Q: The target is the sulfur carrier protein FdhD from Bacteroidota: MQPRVKPVQVIKYSSQTPEKEMDDLVIIEEPLAIRIGYGAIHQRLQKNLSVTMRTPGHDFELTLGFLYSEGIIQHLSQVQSIRYCTELQRQEEHENIVRVELSPDLDLSQTLYERNFMASSSCGICGKAQIESLEQQQCLTLNNWEYHISPTFLWEIEAKLTQNQTLFSYTGGAHAVAIYENTGELVLLREDIGRHNALDKVIGAKLGLEKQAIAPILVLSSRVSYEMIQKSIMAQFPIIVAVGAPSSLAVELAQQFGITLIAFLRKGKFNVYSHEYRVQ

The starting minibinder is: QKLDKKEFFKEMKQLFDLAGVPYTEKELKMLFNVGKRRSGDDENVTTEIFVELSKVLFDPYEELIRKANQ

Predicted starting complex, target first:
Amino acid sequence: MQPRVKPVQVIKYSSQTPEKEMDDLVIIEEPLAIRIGYGAIHQRLQKNLSVTMRTPGHDFELTLGFLYSEGIIQHLSQVQSIRYCTELQRQEEHENIVRVELSPDLDLSQTLYERNFMASSSCGICGKAQIESLEQQQCLTLNNWEYHISPTFLWEIEAKLTQNQTLFSYTGGAHAVAIYENTGELVLLREDIGRHNALDKVIGAKLGLEKQAIAPILVLSSRVSYEMIQKSIMAQFPIIVAVGAPSSLAVELAQQFGITLIAFLRKGKFNVYSHEYRVQ
Amino acid sequence: QKLDKKEFFKEMKQLFDLAGVPYTEKELKMLFNVGKRRSGDDENVTTEIFVELSKVLFDPYEELIRKANQ
Repeated sequence: MQPRVKPVQVIKYSSQTPEKEMDDLVIIEEPLAIRIGYGAIHQRLQKNLSVTMRTPGHDFELTLGFLYSEGIIQHLSQVQSIRYCTELQRQEEHENIVRVELSPDLDLSQTLYERNFMASSSCGICGKAQIESLEQQQCLTLNNWEYHISPTFLWEIEAKLTQNQTLFSYTGGAHAVAIYENTGELVLLREDIGRHNALDKVIGAKLGLEKQAIAPILVLSSRVSYEMIQKSIMAQFPIIVAVGAPSSLAVELAQQFGITLIAFLRKGKFNVYSHEYRVQ
Repeated sequence: QKLDKKEFFKEMKQLFDLAGVPYTEKELKMLFNVGKRRSGDDENVTTEIFVELSKVLFDPYEELIRKANQ
């Protein structure tokens, strides 16, 4: 098990008092390599899919959420096993390499080809192309999903997040992602140094919930980029609340896919960027 | 209830040993100083802050997942 924080000595400067040496905590940032085994029973293949800089903890949820967001899996039944690699070249790699054995029934040739092509190509990349990519993945529009969020809940959301952001409370260095029932009950929250990793941890955790708990409200402590909204569309969240501001493409995607995007939370203020009929 | 320095070091060493993670006496002292500040106590760490620190250091949920995968 790896630690999530490290003690450091700092010098605290203040306009009101002299500088002071003190001990504090910083969030840990370590690589996580994601490897898959796939293909027919008699012709198993391997691929190193990604390396991400993450905070240790919930690594299997992070991995499963990543595979889901990338369209590599659609359901946990397609995952035969998930484990840390024990065949290490270096001791420092302990619990930094995850291997997933995928069902031999999965045909990933097209999916993995498209990933390699996008990684090597720079031509024709634009916001419209990214929207078309999501349509090709058969992401459903959520316009007809009858969920609501009250302004009362929205006024309270920063306090609710703060109560459960323990890594941020100690370090100031973590992003949080949480999901809520339509009633306003917290289902789960995850923290990471990377906002995309925190979201993948939540998505992966959601995949493991019995009976697919209904949690239509996604709350982000960060800003909303294209990648955050794309993962949210794949995971079918009709209501997204973010403390930070959205990008132009995030707004376009939310409008296109029927997502109520609420963002730029400040003292007693927020903006609604799309599908405002869910704010009641 | 509160933990003095000796009790805090004993409990924190057990936590690191259970996790299989090496530590130094300097790191334990720094964690104790963080715990005292969070507790608002010049000499001791409250049990509430000790539990909170333990969760900040190591994810107890990860241990449950590992046991389920054995």

A: All structures and binding outcomes here are computed predictions, not assay measurements.

Q: The first trial makes the replacements L53P and R66K. In the binder, L53 in helix 3 rests against target Y170, and R66 in helix 4 forms a salt bridge with target E95. What is the expected affinity change?

A: A large decrease, so the starting design remains the template, the design each trial builds on. The variant cannot be placed reliably on the target, leaving its contacts unknown. Lysine keeps the charge, so proline disrupting helix 3 is the likelier cause.

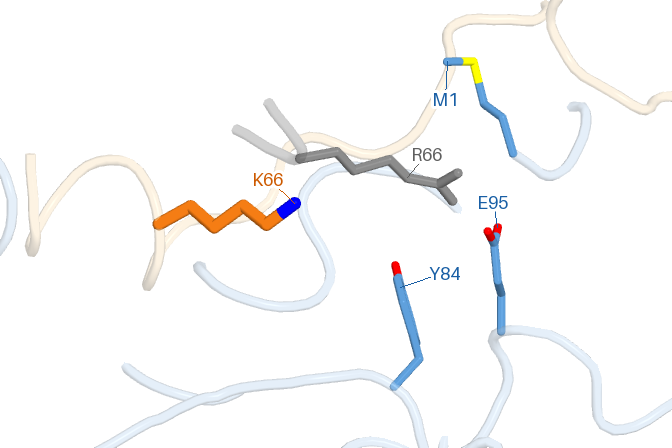
R66K, overlaid on the template's pose, with the old side chain gray, the new one orange and target M1, Y84 and E95 blue. Each close-up shows one of several predicted models, with close polar atoms joined by dashes; the text counts only contacts that most of the models share.

Q: Binder R38 in helix 2 hydrogen-bonds to target S169 and touches Y170. Binder E52 in helix 3 touches target T166 and hydrogen-bonds to Y170. Suppose R38S and E52T are present. Would this be a poorer binder?

A: Yes, a poorer one is predicted, and the template stands. Both shorter side chains still touch target Y170, but the hydrogen bonds and the T166 contact disappear, probably for lack of reach.

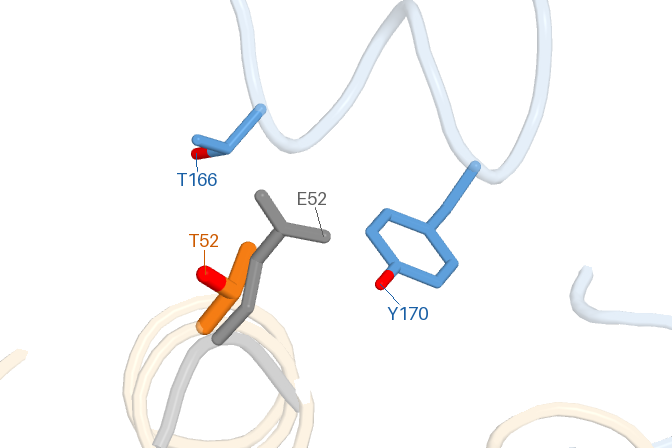
E52T beside target T166 and Y170.

Q: In helix 2, binder M30 lies against target P7, V8, Q9 and D23, and binder V34 against target D23, D24, L25 and Y170. How does M30Y with V34F fare compared with the template?

A: It fares far worse in the prediction and is dropped. The rings meet the same target residues, but binder R37 loses its salt bridge to target D24, and binder E52 leaves target T166. The added bulk may push neighboring contacts apart.

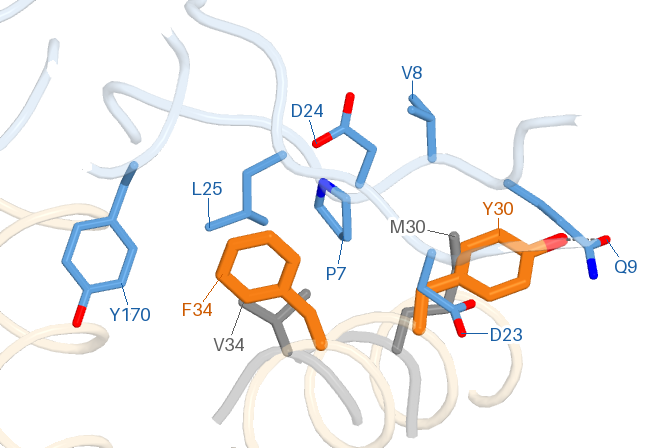
M30Y and V34F with target P7, V8, Q9, D23, D24, L25 and Y170.

Q: Binder R37 in helix 2 touches target M22, hydrogen-bonds to the D23 backbone and pairs with D24. Binder V56 in helix 3 sits among target V5, T166 and Y170. Do R37K and V56T strengthen the binder's hold?

A: No, predicted binding gets weaker, and neither is kept. K37 retains target M22 but loses both polar links and lies near the target's positive K12. T56 trades target T166 for L167 and bonds through its backbone to R4. Binder M30 and E52 lose target Q9 and T166, respectively. Charge repulsion and a hydroxyl in nonpolar surroundings could both contribute.

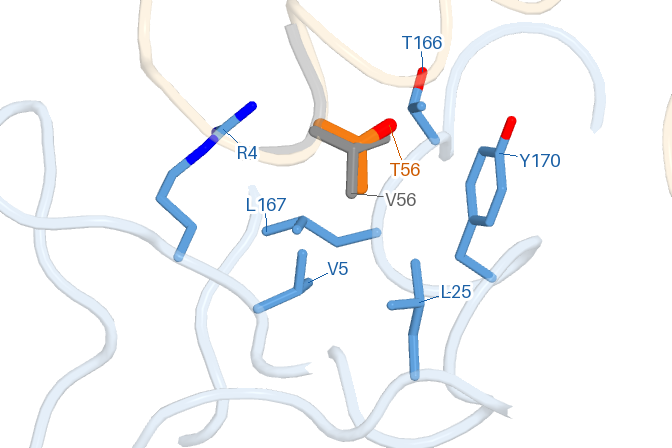
V56T among target R4, V5, T166, L167 and Y170.

Q: Binder N33 in helix 2 hydrogen-bonds to target D23, and binder Y61 in helix 4 leans on target H58. What affinity change is expected from N33L with Y61T?

A: A large decrease, so the template is unchanged. No dependable bound arrangement emerges to explain it. Leucine's side chain cannot hydrogen-bond to aspartate, and threonine offers histidine less surface than a ring does, so either might be responsible.

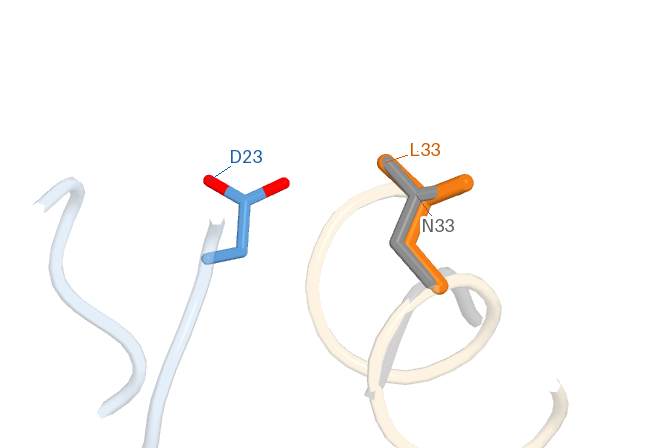
N33L next to target D23.

Q: Binder L31 in helix 2 touches target P7, while binder E62 in helix 4 hydrogen-bonds to target Y84 and the H58 backbone. With L31R and E62M, would the binder become poorer?

A: Yes, it is modelled as poorer, and both are discarded. R31 keeps target P7 and adds a hydrogen bond to the V5 backbone, but M62 has no lasting contact. Binder L57 gains target P3, while binder E52 loses target T166. The lost bonds at 62, or a charge in the nonpolar setting of 31, may outweigh the gains.

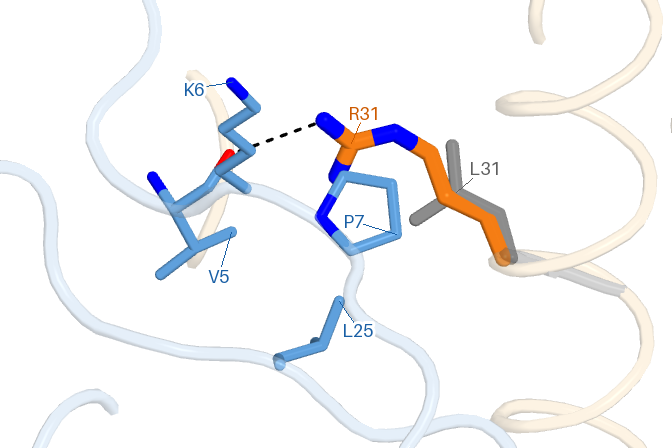
L31R near target V5, K6, P7 and L25.

Q: R38K changes the arginine that meets target S169 and Y170, and R66L the one paired with target E95. How does this variant fare against the template?

A: About equally in predicted binding, so the template stays. K38 still touches target Y170 and bonds to the S169 backbone, while L66 finds no steady partner. This suggests that lysine can serve at 38 and that the salt bridge at 66 matters little.

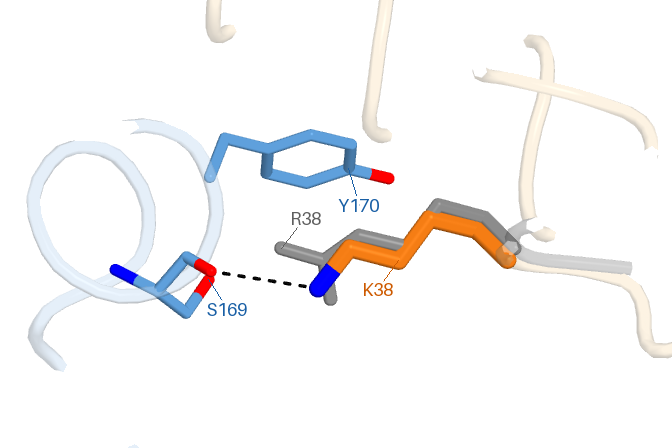
R38K with target S169 and Y170.

Q: In the binder's loops, V21 touches target P3, and D59 touches target R4 and hydrogen-bonds to H58. Do V21Q and D59A strengthen the hold?

A: Yes, they strengthen predicted binding, and this variant becomes the template. Q21 keeps target P3, touches M1 and hydrogen-bonds to its backbone. A59 gives up target H58 and lies against R4 and G57. Binder E62 now presses on target H58, and binder L64 on target E61, though E62 also nears that like-charged glutamate. Glutamine may secure the target's N-terminus while alanine lets helix 4 settle, but their effects cannot be separated.

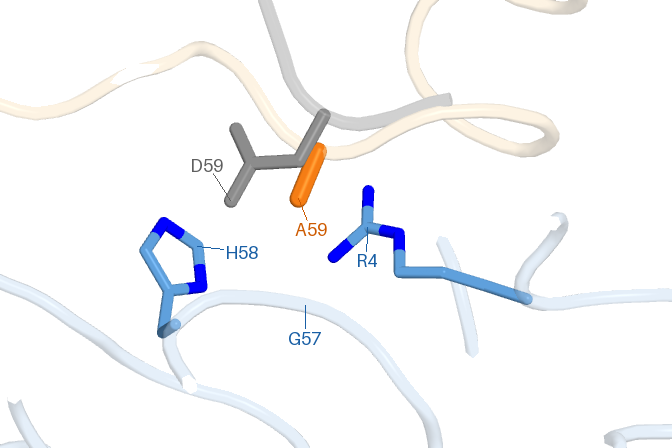
D59A beside target R4, G57 and H58.

Q: Binder L31 touches target P7. Binder L57 in helix 3 touches target V5 and shares a backbone hydrogen bond with R4. What is the expected affinity change for L31Y with L57I?

A: An increase, and both join the template. Each keeps its contacts, with Y31 adding target L25 and I57 adding target P3. Binder P60 and L64 gain target H58 and M1, respectively. Binder A59 leaves target G57, and binder E62 eases away from target H58 and E61. Broader nonpolar coverage is a plausible reason, perhaps helped by less repulsion.

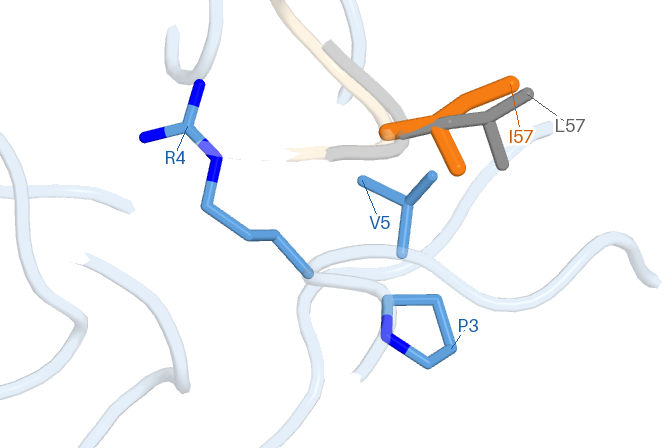
L57I against target P3, R4 and V5.

Q: Binder I57 now covers target P3 and V5, while binder E63 in helix 4 only grazes target M1. Suppose I57K and E63Q are present. Would binding be poorer?

A: Yes, far poorer by prediction, so neither is adopted. K57 keeps target P3 and R4 but exchanges packing against V5 for a hydrogen bond to its backbone. Q63 has no stable contact, and binder P60 and L64 lose target H58 and M1. A polar bond probably cannot replace the hydrophobic fit at 57.

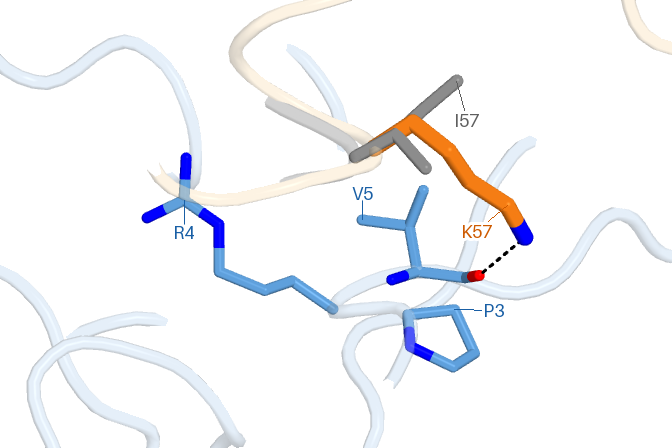
I57K against target P3, R4 and V5.

Q: Binder R38 engages target S169 and Y170, and binder A59 touches target R4. Briefly, how does R38Q with A59E compare with the template?

A: It is predicted to fare worse and is set aside. E59 gains a salt bridge with target R4 and a hydrogen bond to H58, but Q38 keeps only target Y170, and binder P60 loses target H58. As with serine at 38, losing target S169 may be the cost, and the new salt bridge does not rescue the pair.

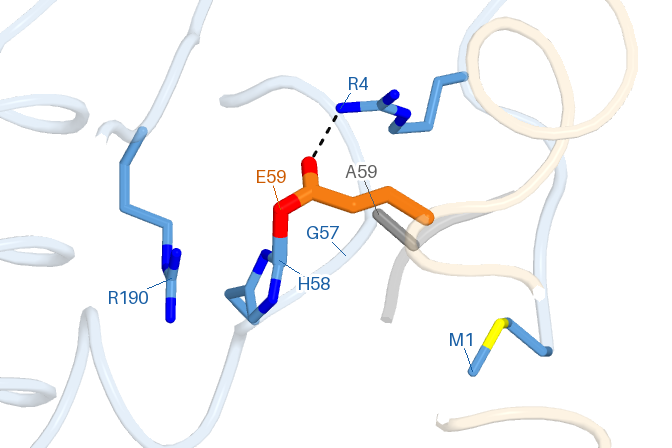
A59E with target M1, R4, G57, H58 and R190.

Q: Binder R37 reaches target M22, D23 and D24, and binder E52 meets target T166 and Y170. Do R37N and E52Y tighten the binder's grip?

A: No, computed binding gets much weaker, and the template holds. N37 merely brushes target M22. Y52 touches target Y170 but hydrogen-bonds to the T166 backbone instead. Binder R38 loses its bonds to target S169, and binder L64 leaves target M1. Asparagine is probably too short, and tyrosine may displace R38.

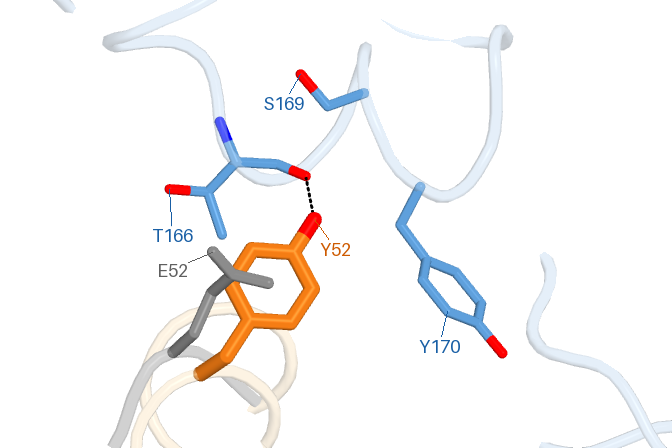
E52Y near target T166, S169 and Y170.

Q: Binder K29 in helix 2 skims target D23, and binder L53 rests on target Y170. What affinity change is expected for K29R with L53I?

A: None to speak of, so the template is retained. R29 still only skims target D23, and I53 still meets target Y170. Both replacements preserve side-chain chemistry, which likely explains the tolerance.

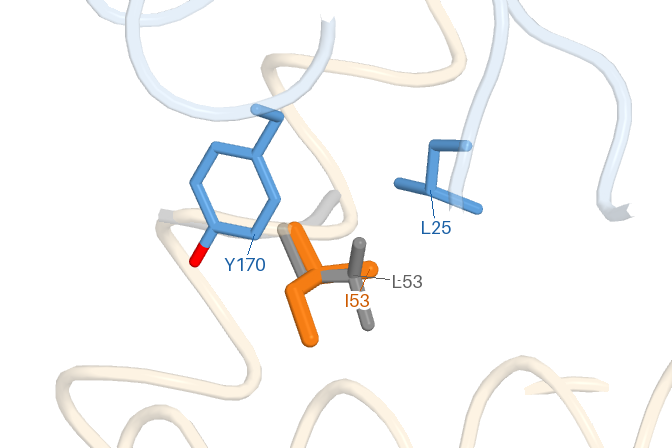
L53I beside target L25 and Y170.

Q: Binder Q21 lies along target M1, Q2 and P3, bonding to the M1 backbone. Binder V56 touches target V5, T166 and Y170, and its backbone bonds to R4. Would Q21M with V56L make a poorer binder?

A: Yes, a much poorer one is expected, and both are left out. M21 keeps its neighbors but loses the hydrogen bond, and L56 adds target L167. Binder A19 loses its backbone bond to target M1, while binder I57 and F58 lose target V5 and Q2, respectively. The missing glutamine bond, leucine's bulk or both may loosen the hold on the target's N-terminal stretch.

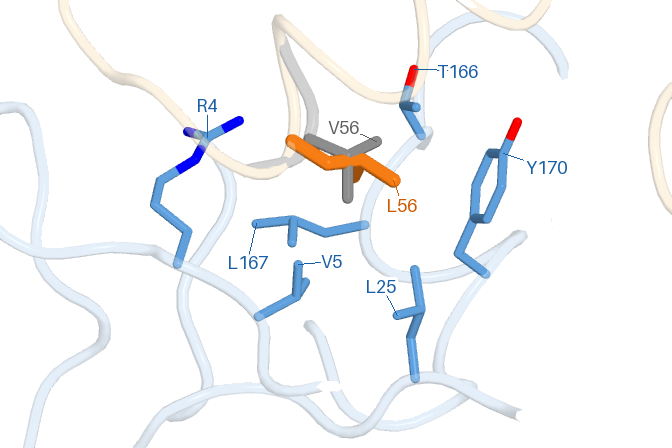
V56L among target R4, V5, T166, L167 and Y170.

Q: Binder Y31 spans target P7 and L25, and binder F58, in a loop, covers target M1, Q2 and P3. How does Y31K with F58H fare beside the template?

A: Far worse in predicted binding, so it is not kept. Its placement is too uncertain to assign contacts. Putting more polar side chains against these largely nonpolar patches is a possible cause.

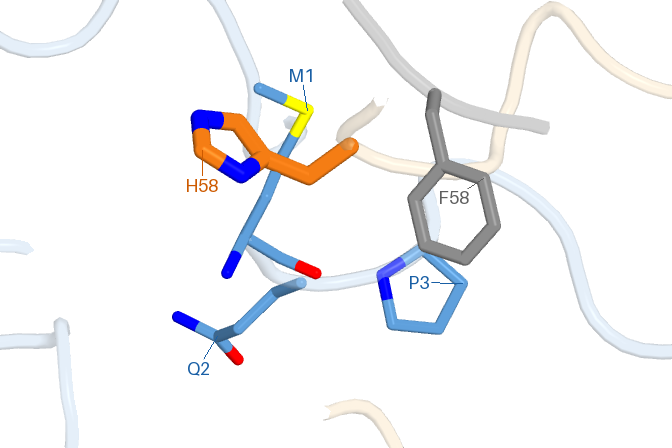
F58H, overlaid on the template's pose, with target M1, Q2 and P3.

Q: Which design is best overall?

A: The one carrying V21Q, L31Y, L57I and D59A, which has a confidently modelled interface and is predicted to bind far better than the start. Its sequence is: QKLDKKEFFKEMKQLFDLAGQPYTEKELKMYFNVGKRRSGDDENVTTEIFVELSKVIFAPYEELIRKANQ

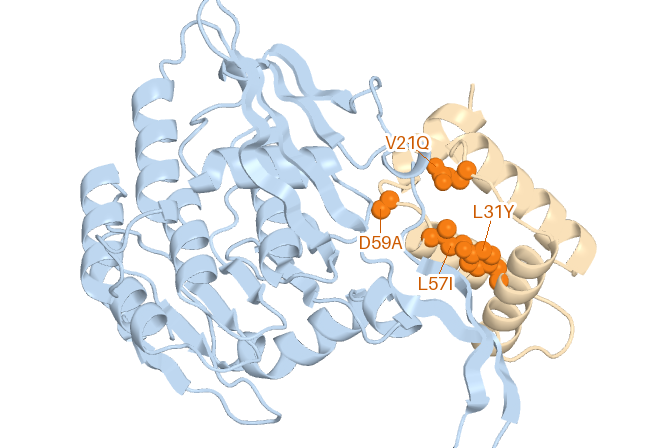
The whole final complex, with the target pale blue, the binder pale orange and the side chains that differ from the start as orange spheres.

Q: What does this target want from a binder?

A: Replacements come in pairs here, so single-position preferences are inferences. Along the target's N-terminal stretch and L25, the predictions favor a hydrogen-bonding glutamine at binder position 21, aromatic rings at 31 and 58, and isoleucine at 57. They favor arginine at 37 for target D23 and D24, asparagine at 33 for D23, a long positive side chain at 38 for S169, and glutamate at 52 with leucine or isoleucine at 53 for Y170. Compact valines suit binder positions 34 and 56, alanine suffices at 59, and 29 and 66 appear tolerant.

The predictions argue against extra bulk at 30, 34, 52 and 56, positive charge at 31 or 57, proline within helix 3, and shorter side chains at 37 or 38.